Nanobody variants against a Clr5 domain-containing protein

The target was a Clr5 domain-containing protein from Sclerotiniaceae.

Target sequence (possibly a single domain of the protein): METQTIEFTVEQLLDLHRYWITELFIMDKKSEEEIVNLLHHHKIDVTPSTLHSYLSNWNLLTPRSYMPEYADHRSQC

Starting nanobody (numbered sequentially along the chain): QVQLQESGGGLVQAGGSLRLSCTTSGFTFLPYLMSWFRQAPGEEREFVGAINLIAGRTTYADSVKGRFTISRDNAKNTFYLQMNSLKTEDTAVYYCAASRYVPGRGGTVILIQYWGQGTQVTVSS

This is the structural model for those sequences.
């Protein structure tokens, strides 16, 4: 059995998982609270306010018509 | 003890199909990602595809898109790699991997990856 260990800040983890958090929020229609709870379950200890800030920075809090740039990545969900 | 065991490898003719299995045991946690990698002789280990258990999404390397499919059977703790339209270039040892996060120091998070032993796939012309 081989293992490998890499260390991240929570901010780096949110950036790393931007695409997947976007899918939870947009495609699976999870609430911010549900996403926080899911991330906590996987030991990613994010605050609701931090998640909200990232969703805003990623322009995911705007209407659906703003989202055509993400269509290619979402087709695989 | 966390264990990942690949099986289902073998010799197959080009154009054929093969299904690999990855059986997991000893997990006291839910990994965020289950992945398949491969390594041909003299080359670095190459990403093949993964299923992200946070988003429920599969992703694949461009070289295998449309030919390979990842699926899982939660009841059997088993992940599969269905390989269709196999090419000689697909010849490699295939590895299953699991990724988890654990709390680290100072507000950091540690990624731990666990690897299986590998199963040989050989595609003949």

All structures were generated computationally, and effects on binding were predicted from those structures rather than measured.

Variant 1. Tyr32→Lys, in the binder's CDR1, ranked lower than the starting design, which remained the incumbent. The edit replaced a broad aromatic ring with a flexible, positively charged chain. Neither design could be placed reliably on the target, so the difference could not be traced to a contact.

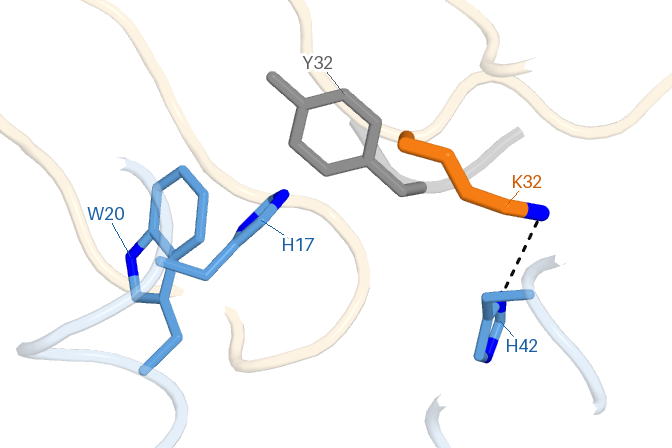
Tyr32→Lys with target His17, Trp20 and His42, showing the old side chain in gray, the new one in orange and the target residues in blue. Throughout, dashed lines are the polar contacts of just the one model drawn; the description keeps to bonds found in a majority of the models.

Variant 2. With Leu111→Tyr in the binder's CDR3, predicted affinity decreased. Tyrosine needs more room than leucine and carries a polar hydroxyl at its tip. Either feature might have been unwelcome, but the binding mode was uncertain both before and after the edit.

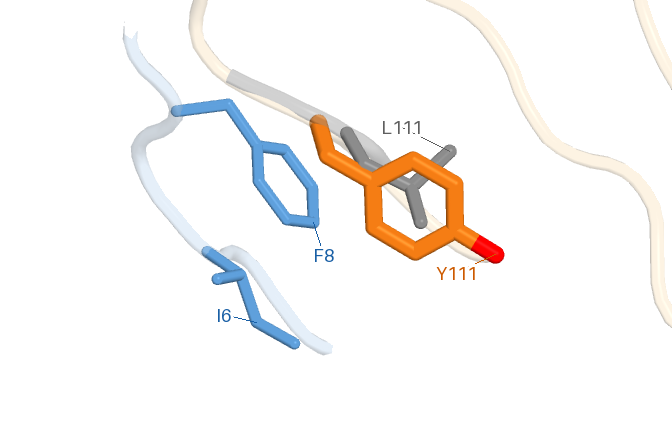
Leu111→Tyr with target Ile6 and Phe8.

Variant 3. The CDR2 edit Ile54→Gln underperformed the incumbent in silico. A branched hydrocarbon gave way to an amide, which is costly to bury without a hydrogen-bond partner. This suggested a preference for a nonpolar side chain, although no dependable contacts were available to support the inference.

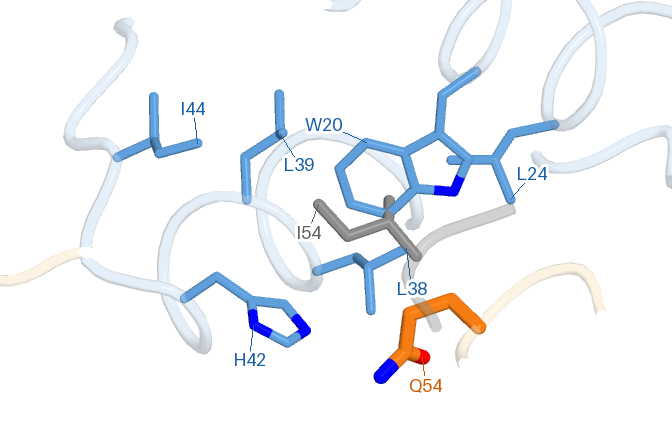
Ile54→Gln with target Trp20, Leu24, Leu38, Leu39, His42 and Ile44.

Variant 4. Tyr32→His was expected to hurt binding and was not kept. Histidine preserved an aromatic ring at this CDR1 position, though a smaller and more polar one. Aromatic character alone therefore seemed insufficient to replace tyrosine, but the modelled complexes were too uncertain to show why.

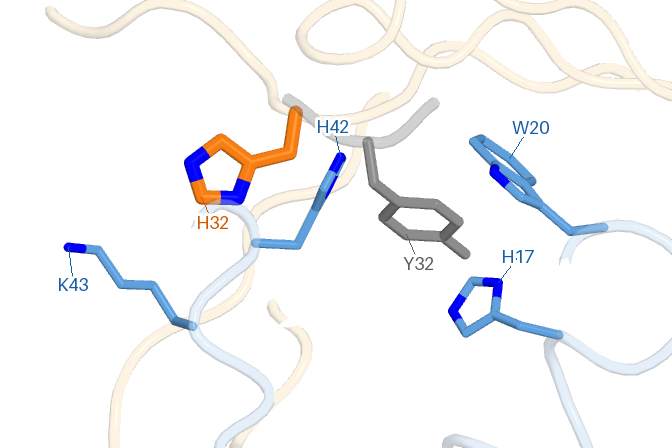
Tyr32→His with target His17, Trp20, His42 and Lys43.

Variant 5. Ala55→Ser + Leu111→Ala ranked below the incumbent. The first edit added a hydroxyl in CDR2, and the second removed most of a hydrophobic side chain in CDR3. The binder still had no well-defined position on the target, and the effects of the two edits could not be separated.

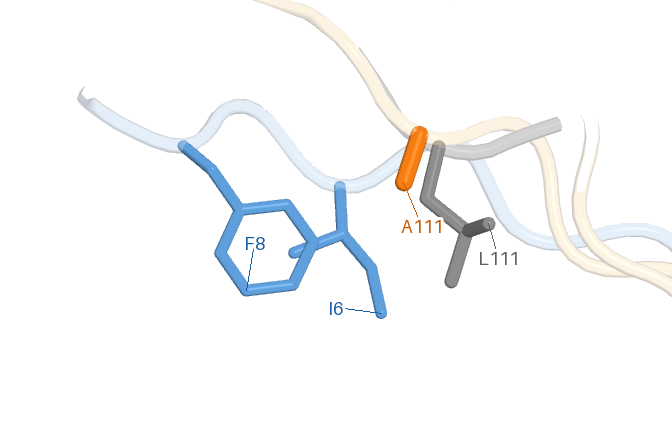
Leu111→Ala with target Ile6 and Phe8.

Variant 6. Arg57→Met, in CDR2, lowered predicted affinity. Methionine kept a long, flexible chain but gave up the positive charge and hydrogen-bond donors of arginine. Those groups may have mattered, although neither model was reliable enough to identify a partner for them.

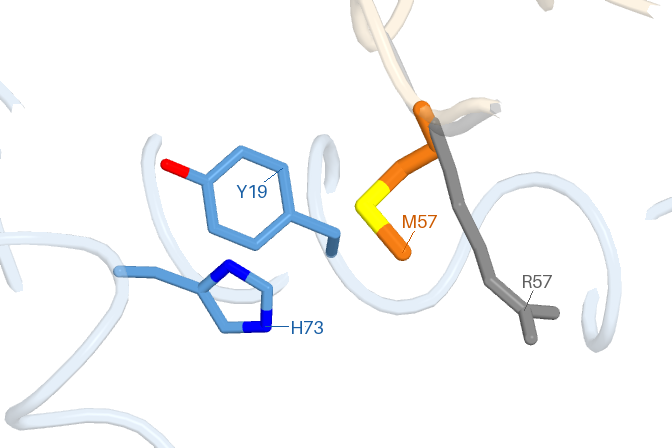
Arg57→Met with target Tyr19 and His73, with the old binder superimposed on the new pose.

Variant 7. Val102→Leu + Leu111→Ile, both in CDR3, underperformed in silico. The edits preserved hydrophobic character, lengthening one side chain and moving the branch of the other closer to the backbone. The result hinted that shape mattered in this loop, but it singled out neither edit, and the contacts remained unresolved.

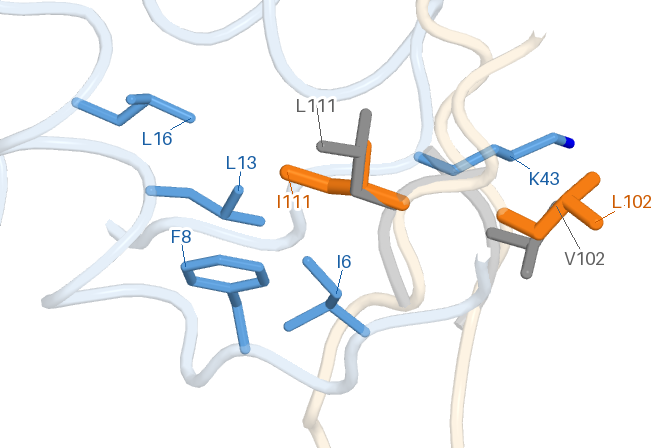
Val102→Leu + Leu111→Ile with target Ile6, Phe8, Leu13, Leu16 and Lys43.

Variant 8. The CDR3 edit Pro103→Trp was expected to hurt. It removed the constraint that proline places on the backbone and introduced a bulky indole. Without a trustworthy model of the complex, a loosened loop could not be distinguished from a poor steric fit.

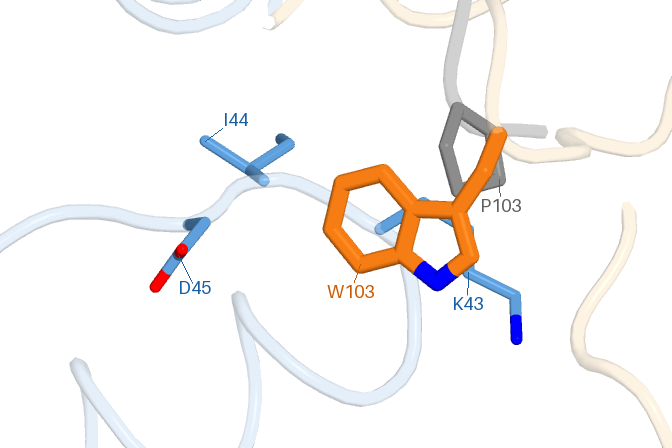
Pro103→Trp with target Lys43, Ile44 and Asp45.

Variant 9. For Tyr32→Arg + Thr59→Leu, predicted affinity decreased. CDR1 gained a positive charge, while CDR2 exchanged a small polar residue for a larger nonpolar one. The outcome resembled that of lysine at binder position 32, but Leu59 could also have been responsible, and no reliable interface was available to decide.

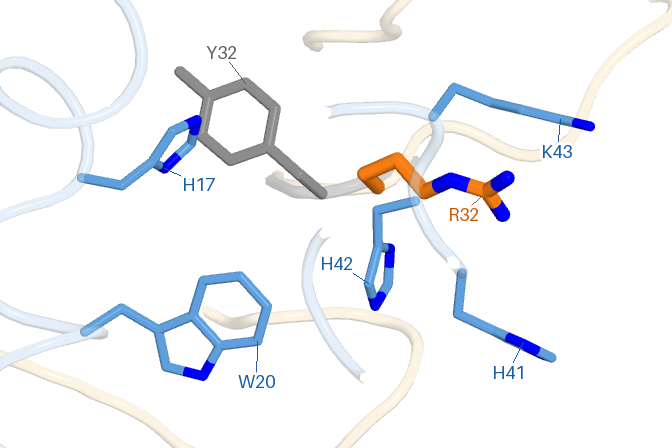
Tyr32→Arg with target His17, Trp20, His41, His42 and Lys43.

Variant 10. Tyr32→Asn + Asn52→Met ranked lower than the incumbent. A short amide replaced the CDR1 ring, and a longer, nonpolar chain replaced an amide in CDR2. Loss of the ring was a plausible cause, though the edits were not tested separately and the binder's orientation stayed uncertain.

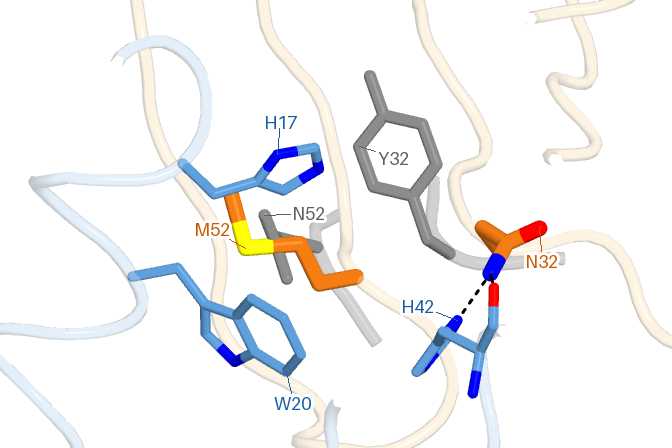
Tyr32→Asn + Asn52→Met with target His17, Trp20 and His42.

Variant 11. The combination Thr58→Leu + Val109→Lys underperformed in silico. It made CDR2 more hydrophobic and put a charge in place of a small nonpolar residue in CDR3. The models offered no firm contacts with which to explain the result or assign it to either edit.

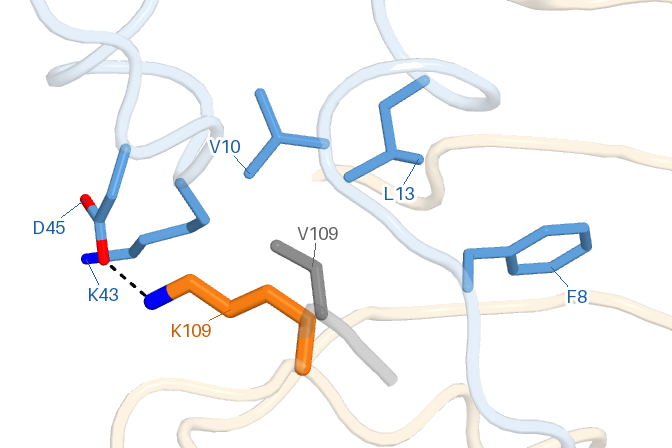
Val109→Lys with target Phe8, Val10, Leu13, Lys43 and Asp45.

Variant 12. Ile112→Gln, in CDR3, left predicted affinity essentially unchanged, and the starting design remained the incumbent. The position appeared to accept a polar side chain. This was weak evidence of tolerance at an interface, however, because neither design had a convincing placement on the target.

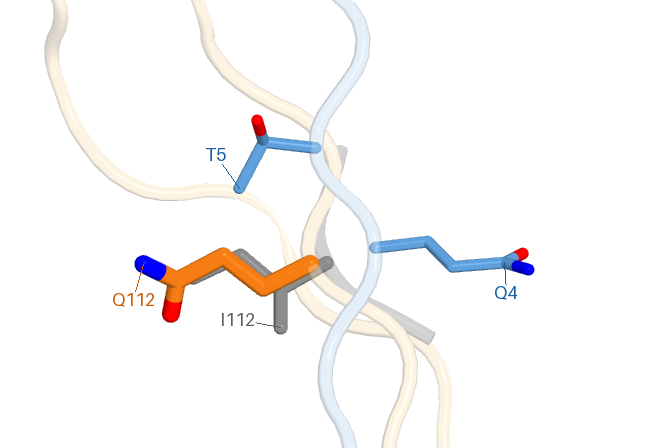
Ile112→Gln with target Gln4 and Thr5.

Variant 13. Tyr32→Phe outperformed the starting design in silico by a wide margin and became the incumbent. With only a hydroxyl removed from CDR1, an uncertain complex gave way to a well-defined one, in which binder Phe32 lay against His17, Trp20 and His42 on the target's helices. A six-membered aromatic ring suits such a cluster of flat side chains, which may explain why lysine, histidine, arginine and asparagine had appeared only in lower-ranked variants. The contacts did not show why phenylalanine surpassed tyrosine in this background, since the starting design offered no reliable interface for comparison.

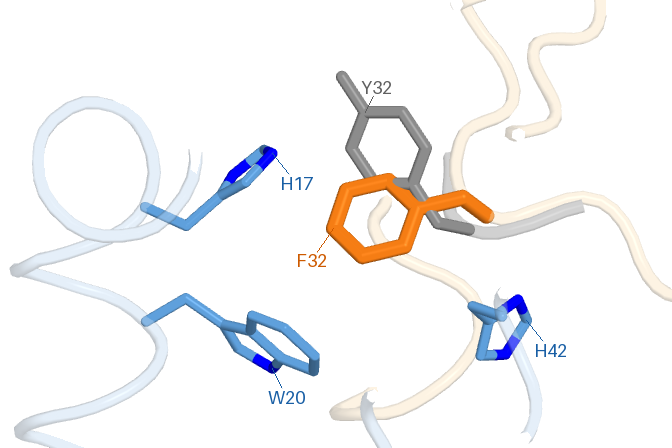
Tyr32→Phe with target His17, Trp20 and His42.

Variant 14. Arg57→His + Val102→Tyr ranked lower than the Phe32 incumbent and was set aside. In CDR2, Arg57 had rested against target Glu23 and formed salt bridges with target Glu23 and Asp28, whereas the shorter, mostly neutral histidine only grazed Glu23. In CDR3, Val102 had made marginal contact with target Lys43, and tyrosine found no consistent partner. Packing was also lost between binder Phe32 and target Trp20, and between binder Ile110 and target Glu7. Loss of charge pairing at the acidic patch was a likely contributor, consistent with Arg57→Met, although this variant did not isolate it.

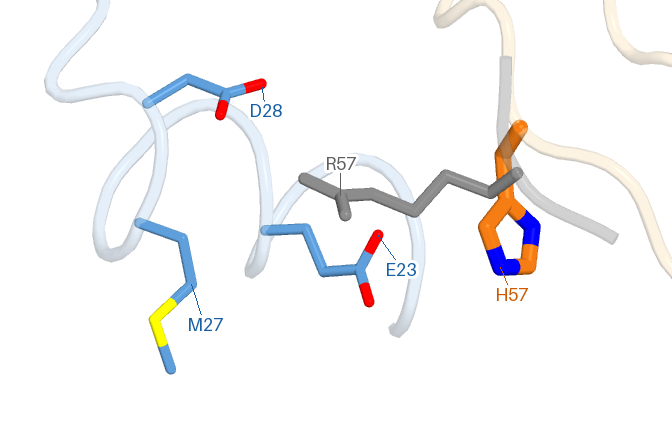
Arg57→His with target Glu23, Met27 and Asp28.

Variant 15. With Leu111→Ile alone, predicted affinity decreased sharply, and the incumbent was retained. Binder Leu111 had formed a main-chain hydrogen bond with target Ile6 and packed against target Phe8, tying CDR3 to the target's N-terminal strand. After the edit, the binder could no longer be placed with confidence. Isoleucine is similarly hydrophobic and generally suits strands, so the likelier problem was side-chain shape: branching next to the backbone may have spoiled the fit beside Phe8. A specific need for leucine also agreed with the earlier variants carrying tyrosine, alanine or isoleucine here.

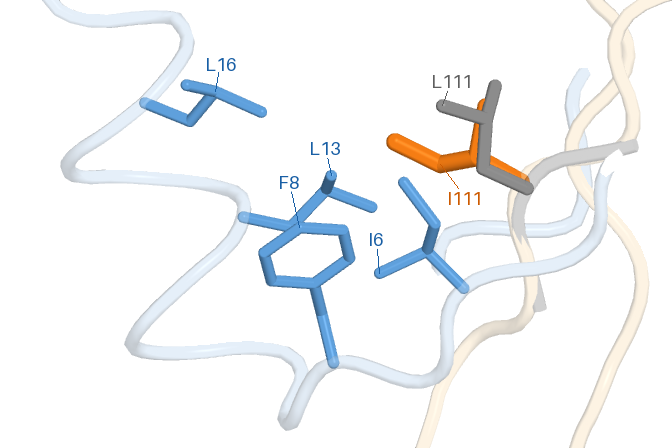
Leu111→Ile with target Ile6, Phe8, Leu13 and Leu16.

Variant 16. Phe29→Tyr + Gln113→Thr was expected to help binding, and both edits joined Phe32 in the new incumbent. In CDR1, Phe29 had made no persistent contact, whereas Tyr29 lay against Lys43 in a target loop. Tyrosine suits such a site because its ring can cover the lysine's hydrocarbon chain while its hydroxyl stays solvated. In CDR3, Thr113 kept the main-chain hydrogen bond that glutamine had made with target Gln4, and threonine's preference for strands may have steadied that pairing. The gain came despite the loss of packing between binder Phe32 and target Trp20, and could not be credited to either edit alone.

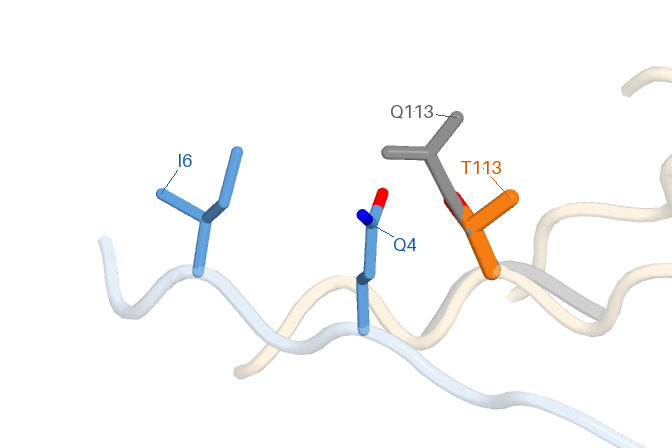
Gln113→Thr with target Gln4 and Ile6.

Variant 17. Phe32→Tyr, which restored the starting residue in CDR1, ranked higher than the incumbent and was kept. Tyr32 packed against target His17 and His42, just as phenylalanine had. Elsewhere, binder Val2 lost its packing with target Met1, as did binder Tyr101 with target His17, so the contacts did not explain the improvement. Taken with variant 13, the result indicated that the preferred ring depended on the rest of the binder: phenylalanine alongside Phe29 and Gln113, but tyrosine alongside Tyr29 and Thr113.

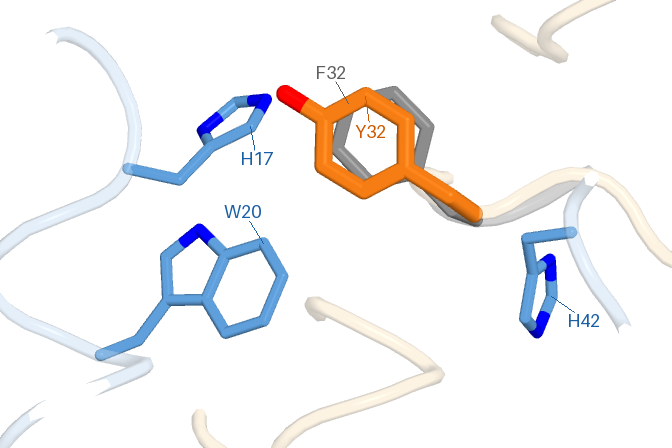
Phe32→Tyr with target His17, Trp20 and His42.

Variant 17 was the best design overall. It differed from the start only by Phe29→Tyr + Gln113→Thr, yet it ranked far higher and had a confidently predicted interface.

Final sequence: QVQLQESGGGLVQAGGSLRLSCTTSGFTYLPYLMSWFRQAPGEEREFVGAINLIAGRTTYADSVKGRFTISRDNAKNTFYLQMNSLKTEDTAVYYCAASRYVPGRGGTVILITYWGQGTQVTVSS

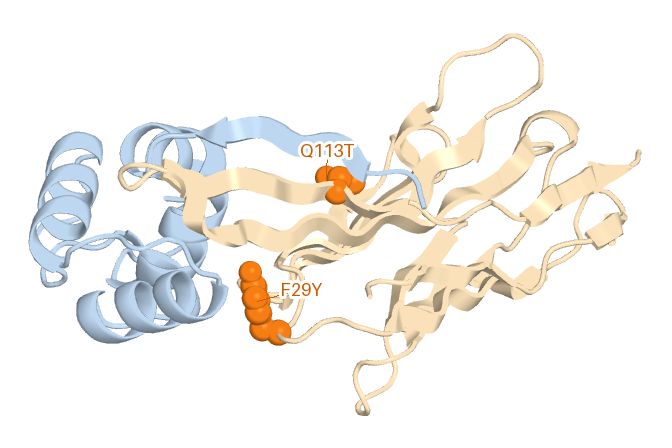
The whole final complex, with the target in pale blue, the binder in pale orange and the side chains that differ from the start as orange spheres.

The predictions favored a binder that paired with the target's N-terminal strand. In the final model, binder Val109, Leu111, Thr113 and Trp115 formed main-chain hydrogen bonds with target Phe8, Ile6, Gln4 and Glu2, respectively. Leucine at binder position 111, packed against target Phe8, was the clearest side-chain preference. Nearby, binder Val109 and Ile110 supplied nonpolar packing, Thr108 hydrogen-bonded to target Glu7, and framework Arg45 formed a salt bridge with target Glu2, although the last three binder positions were never varied.

Against the target's helices, the predictions favored phenylalanine or tyrosine at binder position 32, beside target His17 and His42, with the choice depending on the surrounding sequence. They also favored nonpolar Ile54 against target Trp20 and His42, and the long, positively charged Arg57 at target Glu23 and Asp28. Binder Tyr101 packed against target Leu13 and Ile44 and hydrogen-bonded to target His17, while binder Tyr29 and Pro103 met target Lys43. Tyr29 and Thr113 were supported only as a pair.

The changes to avoid in the binder, according to these predictions, were charged or smaller polar residues at position 32, a polar replacement for Ile54, loss of the charge at position 57, a bulky residue in place of Pro103, and even a conservative replacement of Leu111.